# Editing an antibody against a bacterial GST N-terminal domain protein

The target is a bacterial glutathione S-transferase N-terminal domain-containing protein.

Target sequence: MLELYQFEECPYSTQVRLKMSEWEIDYVLRNVSKLKPKRRRLKKVSGQTGVPTLIDSGRNVIIPGDEKKIIAYLRKHYRPTSIY

Starting Fv, with heavy (HC) and light (LC) chains each numbered sequentially: VH: EVKLHQSGAELVNPGASVKISCKAPGYDFRYFFLEWVKQRPGHGLEWIGEIDPEDGTTNYNEKFKDKATFTADTSSNTAYMQLSSLTSDDSAVYYCAKGLSDYWGQGTTVTVSS VL: DIELTQSPSSMYASLGERVTITCKASQDVEDFVNWFQQKPGKSPKTLIYHANKLADGVPSRFSGSGSGQDYSLIISSLEFEDMGIYYCLQKDDPPPTFGGGTKLELK

A model of the two together, with the target as the first chain:
């Protein structure tokens, strides 16, 4: 299962959401506070508070706070190989 | 496997200070809290506190806020804990850990002479 | 601070026996409980995280269960290498706190 921890106004989170939409990737959107100290659940599940954070529980992968690394990961493992 | 590498054992006088290092190669050091834990002989484990290496944010256990000071150097992937005003109660094994996970340092024994 | 009470504080068990170690929290910790194994002279090793998730490389004979205030570590069939001290940790409410430990020895 893919989870994306983010807040809506974050431009880096938006870059990830746009690629997930383009590649038709299903995911659970996990909203967090704009204020880093208030991201308690994200800290508990990932050991950090950066956004966007991708968690791929099926592969035991956590990609914190780096939209470029997240997009590269999704491109490698989840991008469809053909588009009609 | 990722392992944290801590500095060697310390024998120190009461009232002195000691600085323990924790090198964290093999993962993106900037993005995870680095935790510090105390273990006394015959006692359990106590969380001392943590540092976010990205911005230097620290969170201290209230019991240790006047004892421990954390810093981090992202250019060397190294975290530091300074213990001040040492007493015999500070004699312990000190661990660093990535997010209280399977990535723990080997421990640093501090012995405060009487 | 949240107190974690482990039971038993020590125990003897035979090879192949099912072992259960319990951890009771002073309040609901919402499944944010980890279990560690520590062998003499070694660092702690994570066995279970988030109450019931097996850490990478940990044998499947280890499992975790529980919710709310009551959590358990289970070893389905004890092996010689499982000797050591076991700790629970809560990371729901700061500061993170550890249980007092359970020493597991072979008969």
């Amino acid at each position: 299962m893919l989870e994306l921890y983010q807040f809506e106004e974050c431009p880096y989170s938006t870059q990830v959401r746009l690629k997930m939409s383009e590649w038709e990737i299903d995911y659970v959107l996990r909203n967090v506070s704009k204020l880093k100290p208030k991201r308690r659940r994200l800290k508990k599940v990932s050991g950090q508070t950066g956004v966007p954070t991708l968690i791929d529980s099926g592969r035991n992968v956590i990609i914190p706070g780096d939209e470029k690394k997240i997009i590269a990961y999704l491109r490698k493992h989840y991008r469809p190989t053909s588009i009609y | 496997e990722v392992k944290l590498h801590q500095s060697g054992a310390e024998l120190v006088n009461p009232g002195a200070s000691v600085k323990i290092s924790c090198k964290a190669p093999g993962y993106d050091f900037r993005y995870f809290f680095l935790e510090w834990v105390k273990q006394r002989p015959g006692h359990g484990l106590e969380w001392i506190g943590e540092i976010d290496p990205e911005d230097g944010t620290t969170n201290y256990n209230e019991k240790f806020k006047d004892k421990a000071t954390f810093t981090a150097d992202t250019s060397s992937n190294t975290a530091y804990m300074q213990l001040s005003s040492l007493t015999s109660d500070d004699s312990a094994v000190y661990y660093c850990a990535k997010g209280l996970s399977d990535y723990w340092g080997q421990g640093t024994t501090v012995t405060v002479s009487s | 601070d949240i107190e974690l009470t482990q039971s038993p504080s020590s125990m003897y068990a035979s090879l192949g026996e099912r072992v259960t170690i319990t951890c009771k929290a002073s309040q609901d910790v919402e499944d944010f409980v980890n279990w560690f194994q520590q062998k003499p002279g070694k660092s702690p090793k994570t066995l279970i995280y988030h109450a019931n998730k097996l850490a990478d490389g940990v044998p499947s004979r280890f499992s975790g269960s529980g919710s709310g205030q009551d959590y358990s570590l289970i070893i389905s069939s004890l092996e010689f290498e499982d000797m050591g001290i076991y700790y629970c940790l809560q990371k729901d409410d700061p500061p993170p706190t550890f249980g007092g430990g359970t020493k597991l020895e072979l008969k």

All structures and binding effects here are computed predictions, not laboratory measurements.

## Candidate 1

Q: What do HC G99I and D102R do to the starting design?

A: The pair is predicted to be beneficial, giving a new working design. Neither old residue has a steady target contact, whereas Ile99 grazes target Ser46 and Ile62, and Arg102 brushes Ile62. Nearby, HC Tyr27 settles against target Pro64 and Lys69, while polar links to Lys36, Asn60 and Lys69 drop out. Closer packing may outweigh those losses.

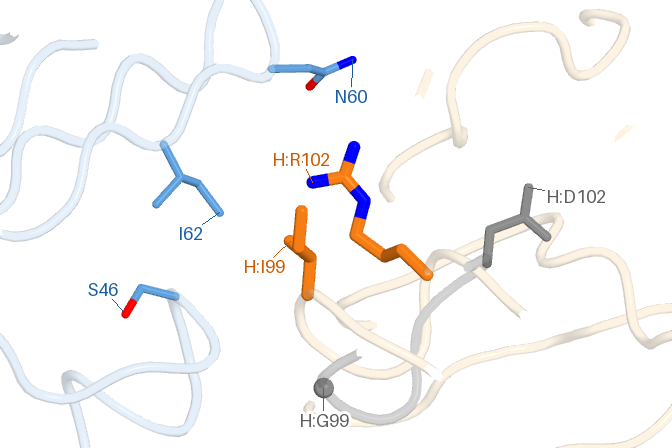
HC G99I and D102R near target Ser46, Asn60 and Ile62, with old side chains gray, new ones orange and target residues blue. Dashes in these pictures mark polar contacts in a single prediction; the description keeps to bonds found in a majority of the models.

## Candidate 2

Q: How does the neighboring HC S101F fare?

A: Predicted binding is improved, and the replacement is kept. Neither serine nor phenylalanine steadily touches the target, so the contacts do not explain the gain.

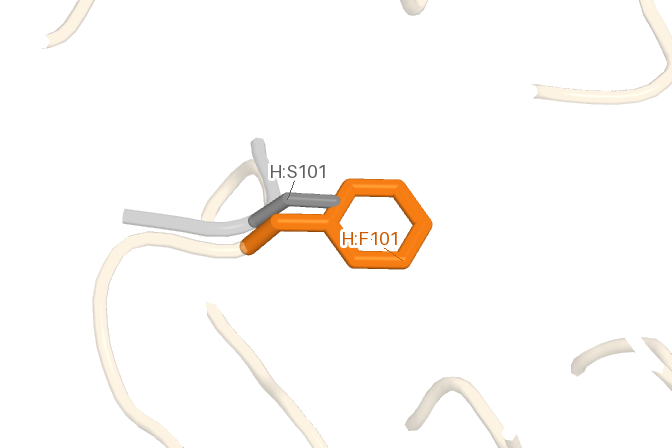
HC S101F, with no target residue close enough to draw.

## Candidate 3

Q: What happens with HC Y31N?

A: It is expected to hurt and is dropped. Tyr31 lies against target Pro64 and Gly65, but the smaller asparagine reaches only Pro64. HC Tyr27 also loses its hydrogen bond to that proline's backbone. A broad ring probably covers this patch better.

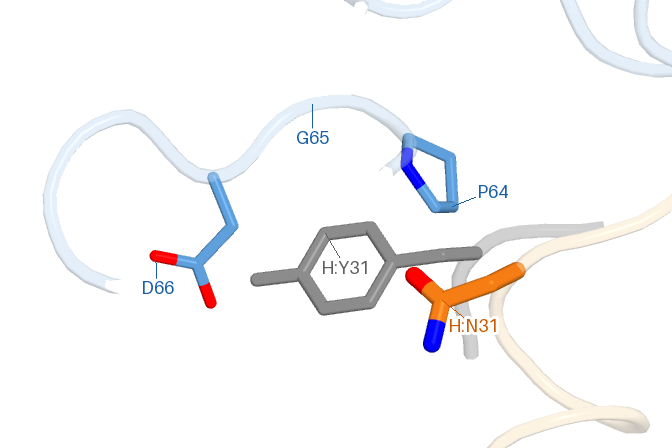
HC Y31N beside target Pro64, Gly65 and Asp66.

## Candidate 4

Q: What comes of LC F32I with Y49G?

A: This candidate is predicted to bind far worse and is set aside. Phe32 rests on target Lys44 and Val45, while isoleucine holds only Lys44. Glycine removes framework Tyr49's hydrogen bond to target Asn60, although HC Arg102 picks up that residue's backbone. Either lost ring could be responsible.

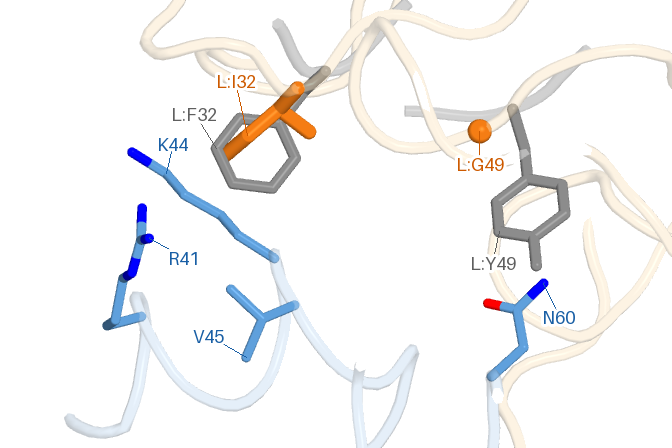
LC F32I and Y49G with target Arg41, Lys44, Val45 and Asn60.

## Candidate 5

Q: And if LC F32I comes with HC N59G?

A: Predicted binding is reduced, so neither stays. Ile32 only skims target Arg41 and Lys44, and LC Glu30 loses its salt bridge to Arg41, though LC His50 now meets Val45. Gly59 gives up a faint touch on target Lys43. Poorer packing at position 32 is a plausible cause.

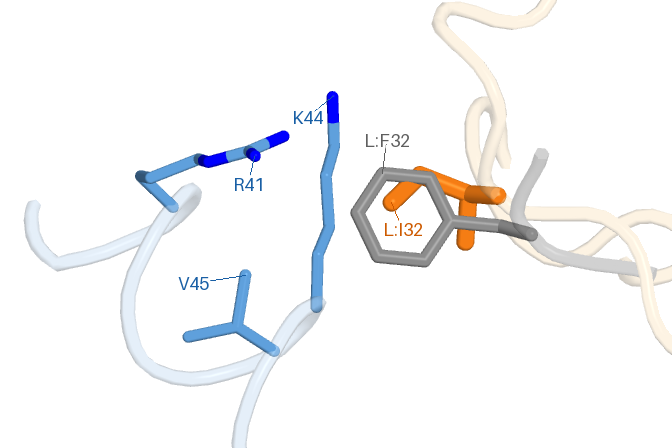
LC F32I beside target Arg41, Lys44 and Val45.

## Candidate 6

Q: What about HC F33W and L34M with LC P94L and P96Y?

A: Together they are predicted to stabilize the complex, and all four enter the working design. Like phenylalanine, Trp33 sits against target Lys43 and Gln48 and makes a backbone hydrogen bond with Gly47. Position 34 stays out of contact. Where the prolines had no steady contact, Leu94 brushes Lys43 and Tyr96 hydrogen-bonds to it. Surrounding this lysine may help, but no single replacement can take the credit.

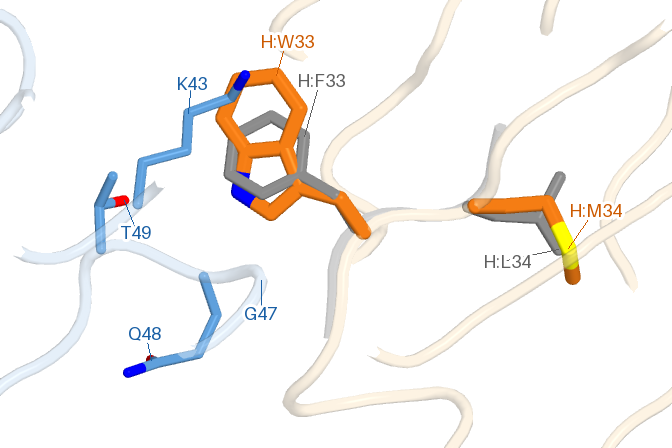
HC F33W and L34M with target Lys43, Gly47, Gln48 and Thr49.

## Candidate 7

Q: How do HC L100N and LC D31I affect binding?

A: They are predicted to be neutral and are not adopted. Leu100 covers target Val45, Ser46 and Gly47, while asparagine instead hydrogen-bonds to the Val45 and Gly47 backbone. LC position 31 has no steady contact either way, but LC His50 gains a hold on target Lys44 and Val45. The new contacts may offset the lost packing.

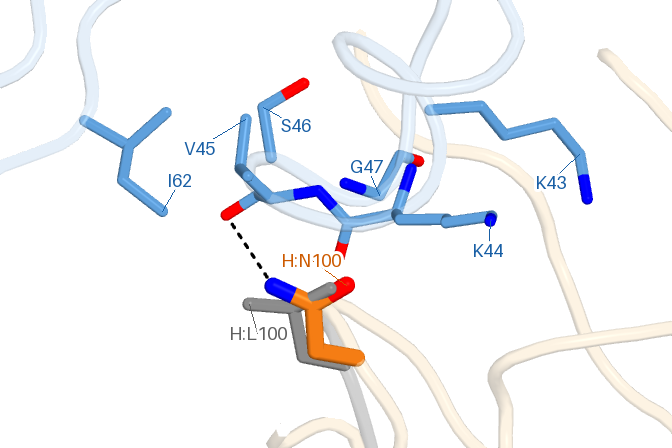
HC L100N near target Lys43 through Gly47 and Ile62.

## Candidate 8

Q: What follows from HC E50I plus LC F32I?

A: The pair is predicted to be strongly deleterious and is discarded. Glu50 normally forms a salt bridge with target Lys43, and Phe32 spans target Arg41, Lys44 and Val45. No reliable bound arrangement emerges, so new contacts cannot be read. Removing both a charge partner and a ring may be too much.

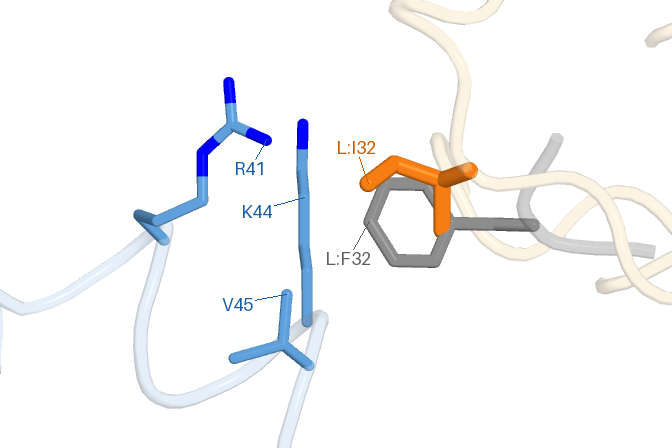
LC F32I with target Arg41, Lys44 and Val45.

## Candidate 9

Q: What is the effect of LC F32D and D92Q?

A: Predicted binding is sharply reduced, and both are dropped. Asp32 scarcely reaches target Lys44, and Gln92 offers it a hydrogen bond in place of Asp92's salt bridge and backbone bond. LC Glu30 lets go of target Arg41, and LC Lys91 of the Lys44 backbone. Even on this basic helix, an acid seems a poor substitute for the ring.

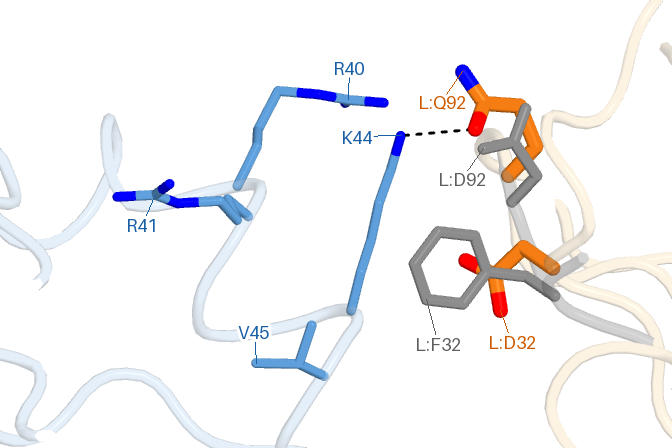
LC D92Q and F32D with target Arg40, Arg41, Lys44 and Val45.

## Candidate 10

Q: Where do HC Y31F and LC L94E lead?

A: Predicted binding is essentially unchanged, and the working design stands. Phe31 still covers target Pro64 and Gly65, suggesting that the ring matters more than the hydroxyl. Glu94 turns a light touch on target Lys43 into a salt bridge, but LC Tyr96 loses that lysine and LC Glu30 loses target Arg41, perhaps cancelling the gain.

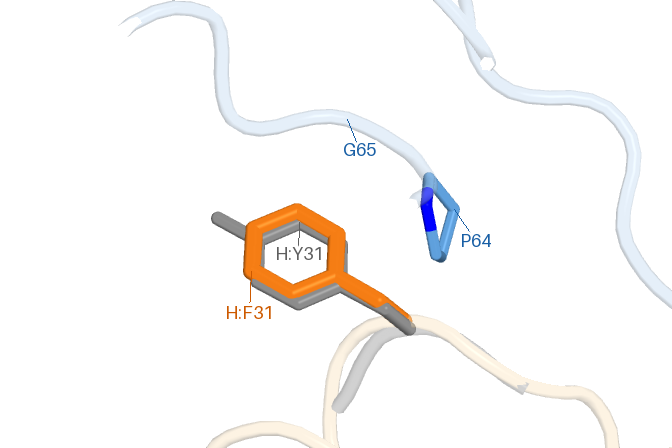
HC Y31F against target Pro64 and Gly65.

## Candidate 11

Q: What does LC F32Q do alone?

A: It is predicted to destabilize the complex greatly and is not kept. The ring's contact with target Arg41, Lys44 and Val45 shrinks to a graze of Lys44. LC Glu30 and Lys91 lose their bonds to this helix, though LC His50 reaches Val45. Phenylalanine probably supplies a flat surface for the target side chains' nonpolar stems and steadies its own neighbors.

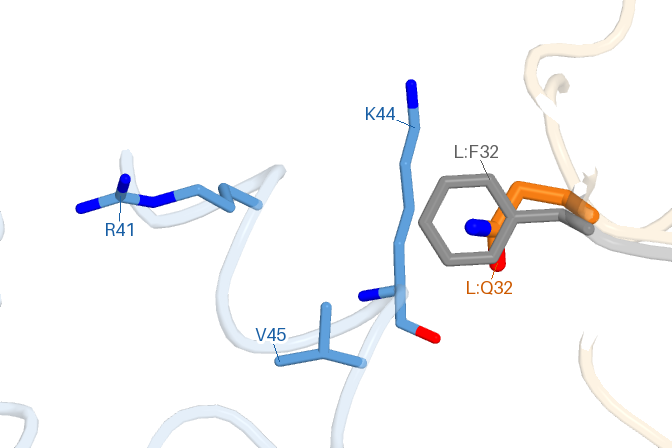
LC F32Q beside target Arg41, Lys44 and Val45.

## Candidate 12

Q: How does LC A55M compare?

A: It is predicted to be neutral, and alanine stays. Neither side chain makes steady contact with the target, which fits the lack of effect.

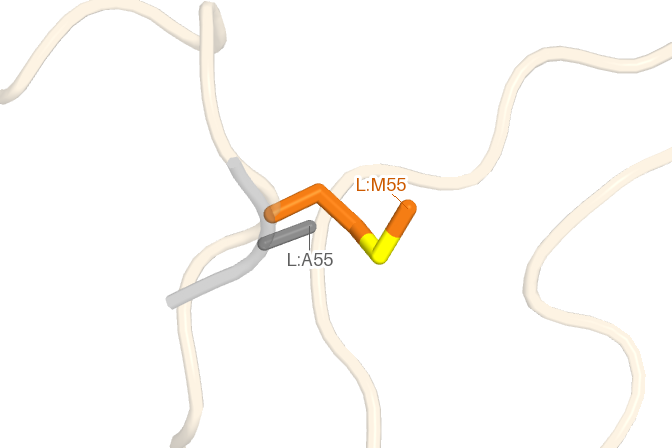
LC A55M, with no target residue near enough to show.

## Candidate 13

Q: What results from HC W33T and D55Q with LC F32Y and Y49H?

A: The set is expected to hurt badly and is left behind. Thr33 bonds to target Gly47 but no longer covers Lys43 or Gln48. Gln55 merely leans on target Lys36, and the salt bridges from HC positions 52 and 55 both vanish. Tyr32 holds only target Lys44, with LC Glu30 and Lys91 losing their bonds. His49 keeps the hydrogen bond to target Asn60, now joined by LC Leu54 and Asp56, but that apparently cannot cover the losses.

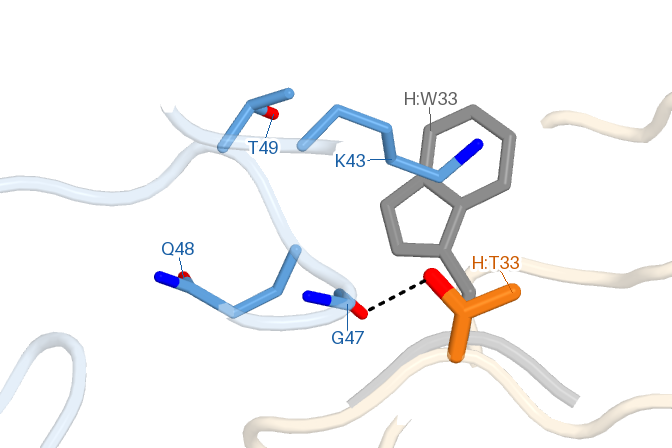
HC W33T with target Lys43, Gly47, Gln48 and Thr49.

## Candidate 14

Q: What about HC W33F, L100N and R102K with LC V33L?

A: This combination is predicted to bind worse and is not adopted. HC Phe33 retains tryptophan's contacts, and LC position 33 stays out of contact. Asn100 trades leucine's packing for hydrogen bonds to the target's Lys44 and Gly47 backbone. Lys102 loses arginine's light contact with target Asn60 and Ile62, and LC Glu30 releases Arg41. Small losses may be adding up.

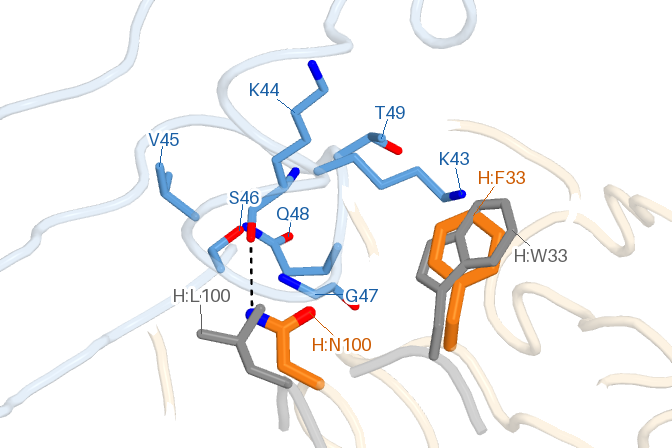
HC L100N and W33F along target Lys43 through Thr49.

## Candidate 15

Q: How does the complex respond to HC D52F and LC Y49R?

A: They are predicted to be highly deleterious, and neither stays. Phe52 lies against target Gln48 instead of pairing with Lys36, and HC Asp55 loses Lys36 too. Contacts from HC Tyr31 to target Gly65 and LC Tyr96 to Lys43 also go. Since Arg49 preserves the bond to target Asn60, the lost charge pairing is the likelier cause.

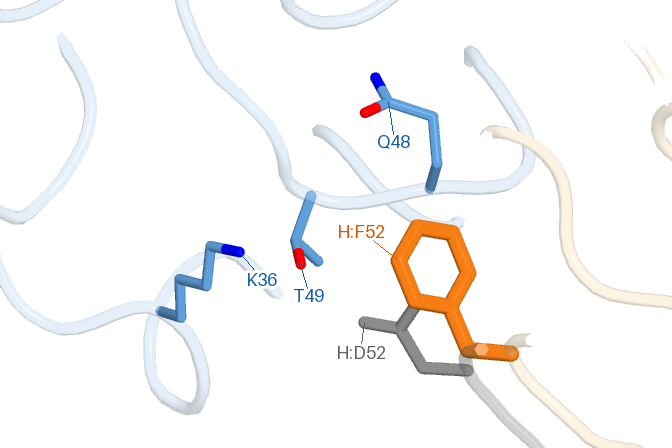
HC D52F with target Lys36, Gln48 and Thr49.

## Candidate 16

Q: What do HC L100A and LC Y96W bring?

A: Predicted binding is reduced, so the working design holds. Alanine only skims the target stretch around Ser46 that leucine covers, and Trp96 lacks the hydroxyl that bonded to target Lys43. LC Glu30 also loses target Arg41. New contacts with Ser46 and Asn60 elsewhere seem insufficient to compensate.

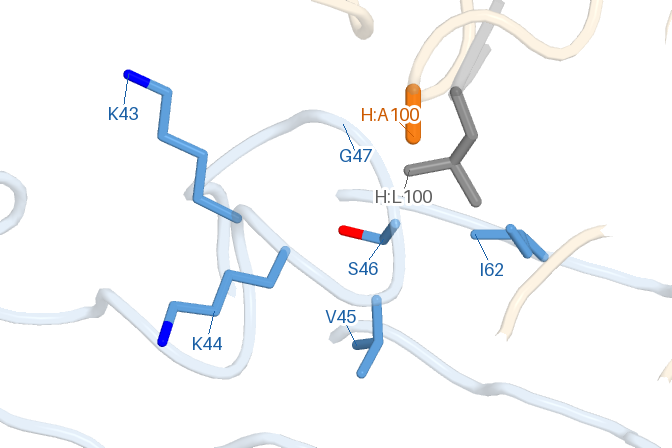
HC L100A near target Lys43 through Gly47 and Ile62.

## Candidate 17

Q: What happens with LC D92W?

A: It is expected to hurt and is dropped. Tryptophan keeps the backbone hydrogen bond to target Lys44 but swaps the salt bridge for packing, while LC Glu30 and Lys91 lose their bonds to the helix. This spot appears to prefer a small acid to a bulky ring.

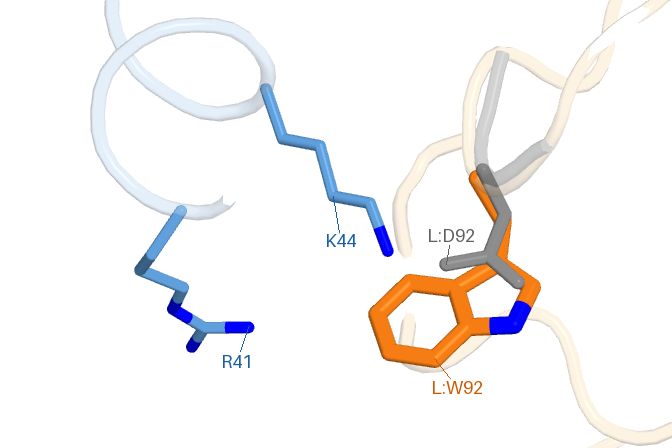
LC D92W beside target Arg41 and Lys44.

## Candidate 18

Q: How do HC W33L and LC D31I fare?

A: The pair is predicted to bind better, and both are kept. Leu33 preserves tryptophan's contacts and also nestles against target Gly47. Ile31 has no steady contact, but as in candidate 7, LC His50 gains the target's Lys44 backbone and Val45. LC Tyr49 and Tyr96 lose their hydrogen bonds to target Asn60 and Lys43. A snugger fit may explain the gain, though neither replacement is tested alone.

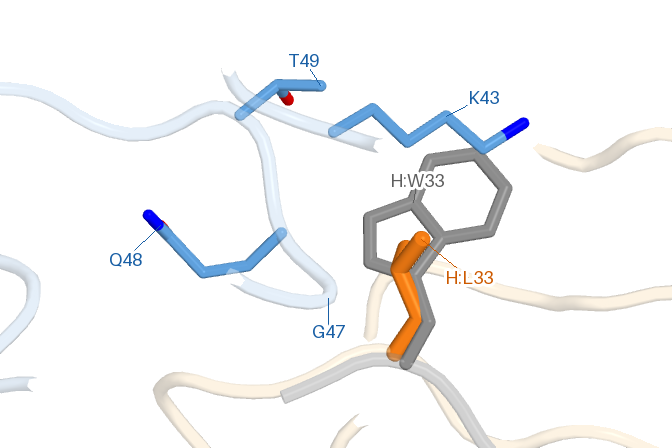
HC W33L with target Lys43, Gly47, Gln48 and Thr49.

## The final design

Candidate 18 is the best overall, with a confidently modelled interface and far better predicted binding than the start. It carries HC F33L, L34M, G99I, S101F and D102R, and LC D31I, P94L and P96Y.

Final sequence: VH: EVKLHQSGAELVNPGASVKISCKAPGYDFRYFLMEWVKQRPGHGLEWIGEIDPEDGTTNYNEKFKDKATFTADTSSNTAYMQLSSLTSDDSAVYYCAKILFRYWGQGTTVTVSS VL: DIELTQSPSSMYASLGERVTITCKASQDVEIFVNWFQQKPGKSPKTLIYHANKLADGVPSRFSGSGSGQDYSLIISSLEFEDMGIYYCLQKDDLPYTFGGGTKLELK

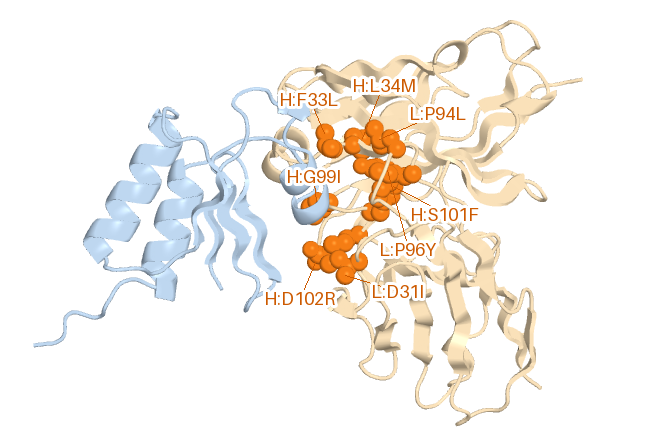
The final complex, with the target pale blue, the binder pale orange and side chains that differ from the start as orange spheres.

## What this target wants

The predictions favor acids facing the target's basic helix: HC Asp52 and Asp55 at Lys36, HC Glu50 at Lys43, and LC Asp93, Glu30 and Asp92 at Arg40, Arg41 and Lys44, respectively. LC His50 and Lys91 add hydrogen bonds to the Lys44 backbone.

They also favor nonpolar cover. LC Phe32 lies over target Lys44 and Val45, and every candidate that replaces it is predicted to bind worse. Aromatic rings at HC 27, 31 and 32 surround target Pro64. HC 33 suits leucine or an aromatic ring against target Lys43 and Gln48, with its backbone bonded to Gly47, and HC Leu100 covers target Val45 through Gly47. Bulky residues at HC 99, 101 and 102 are favored too, despite little direct contact.

The predictions argue against replacing LC Phe32, putting a small polar residue at HC 31, or trading the acids for hydrophobic side chains. Extra hydrogen bonds to target Asn60 do not appear to make up for such losses.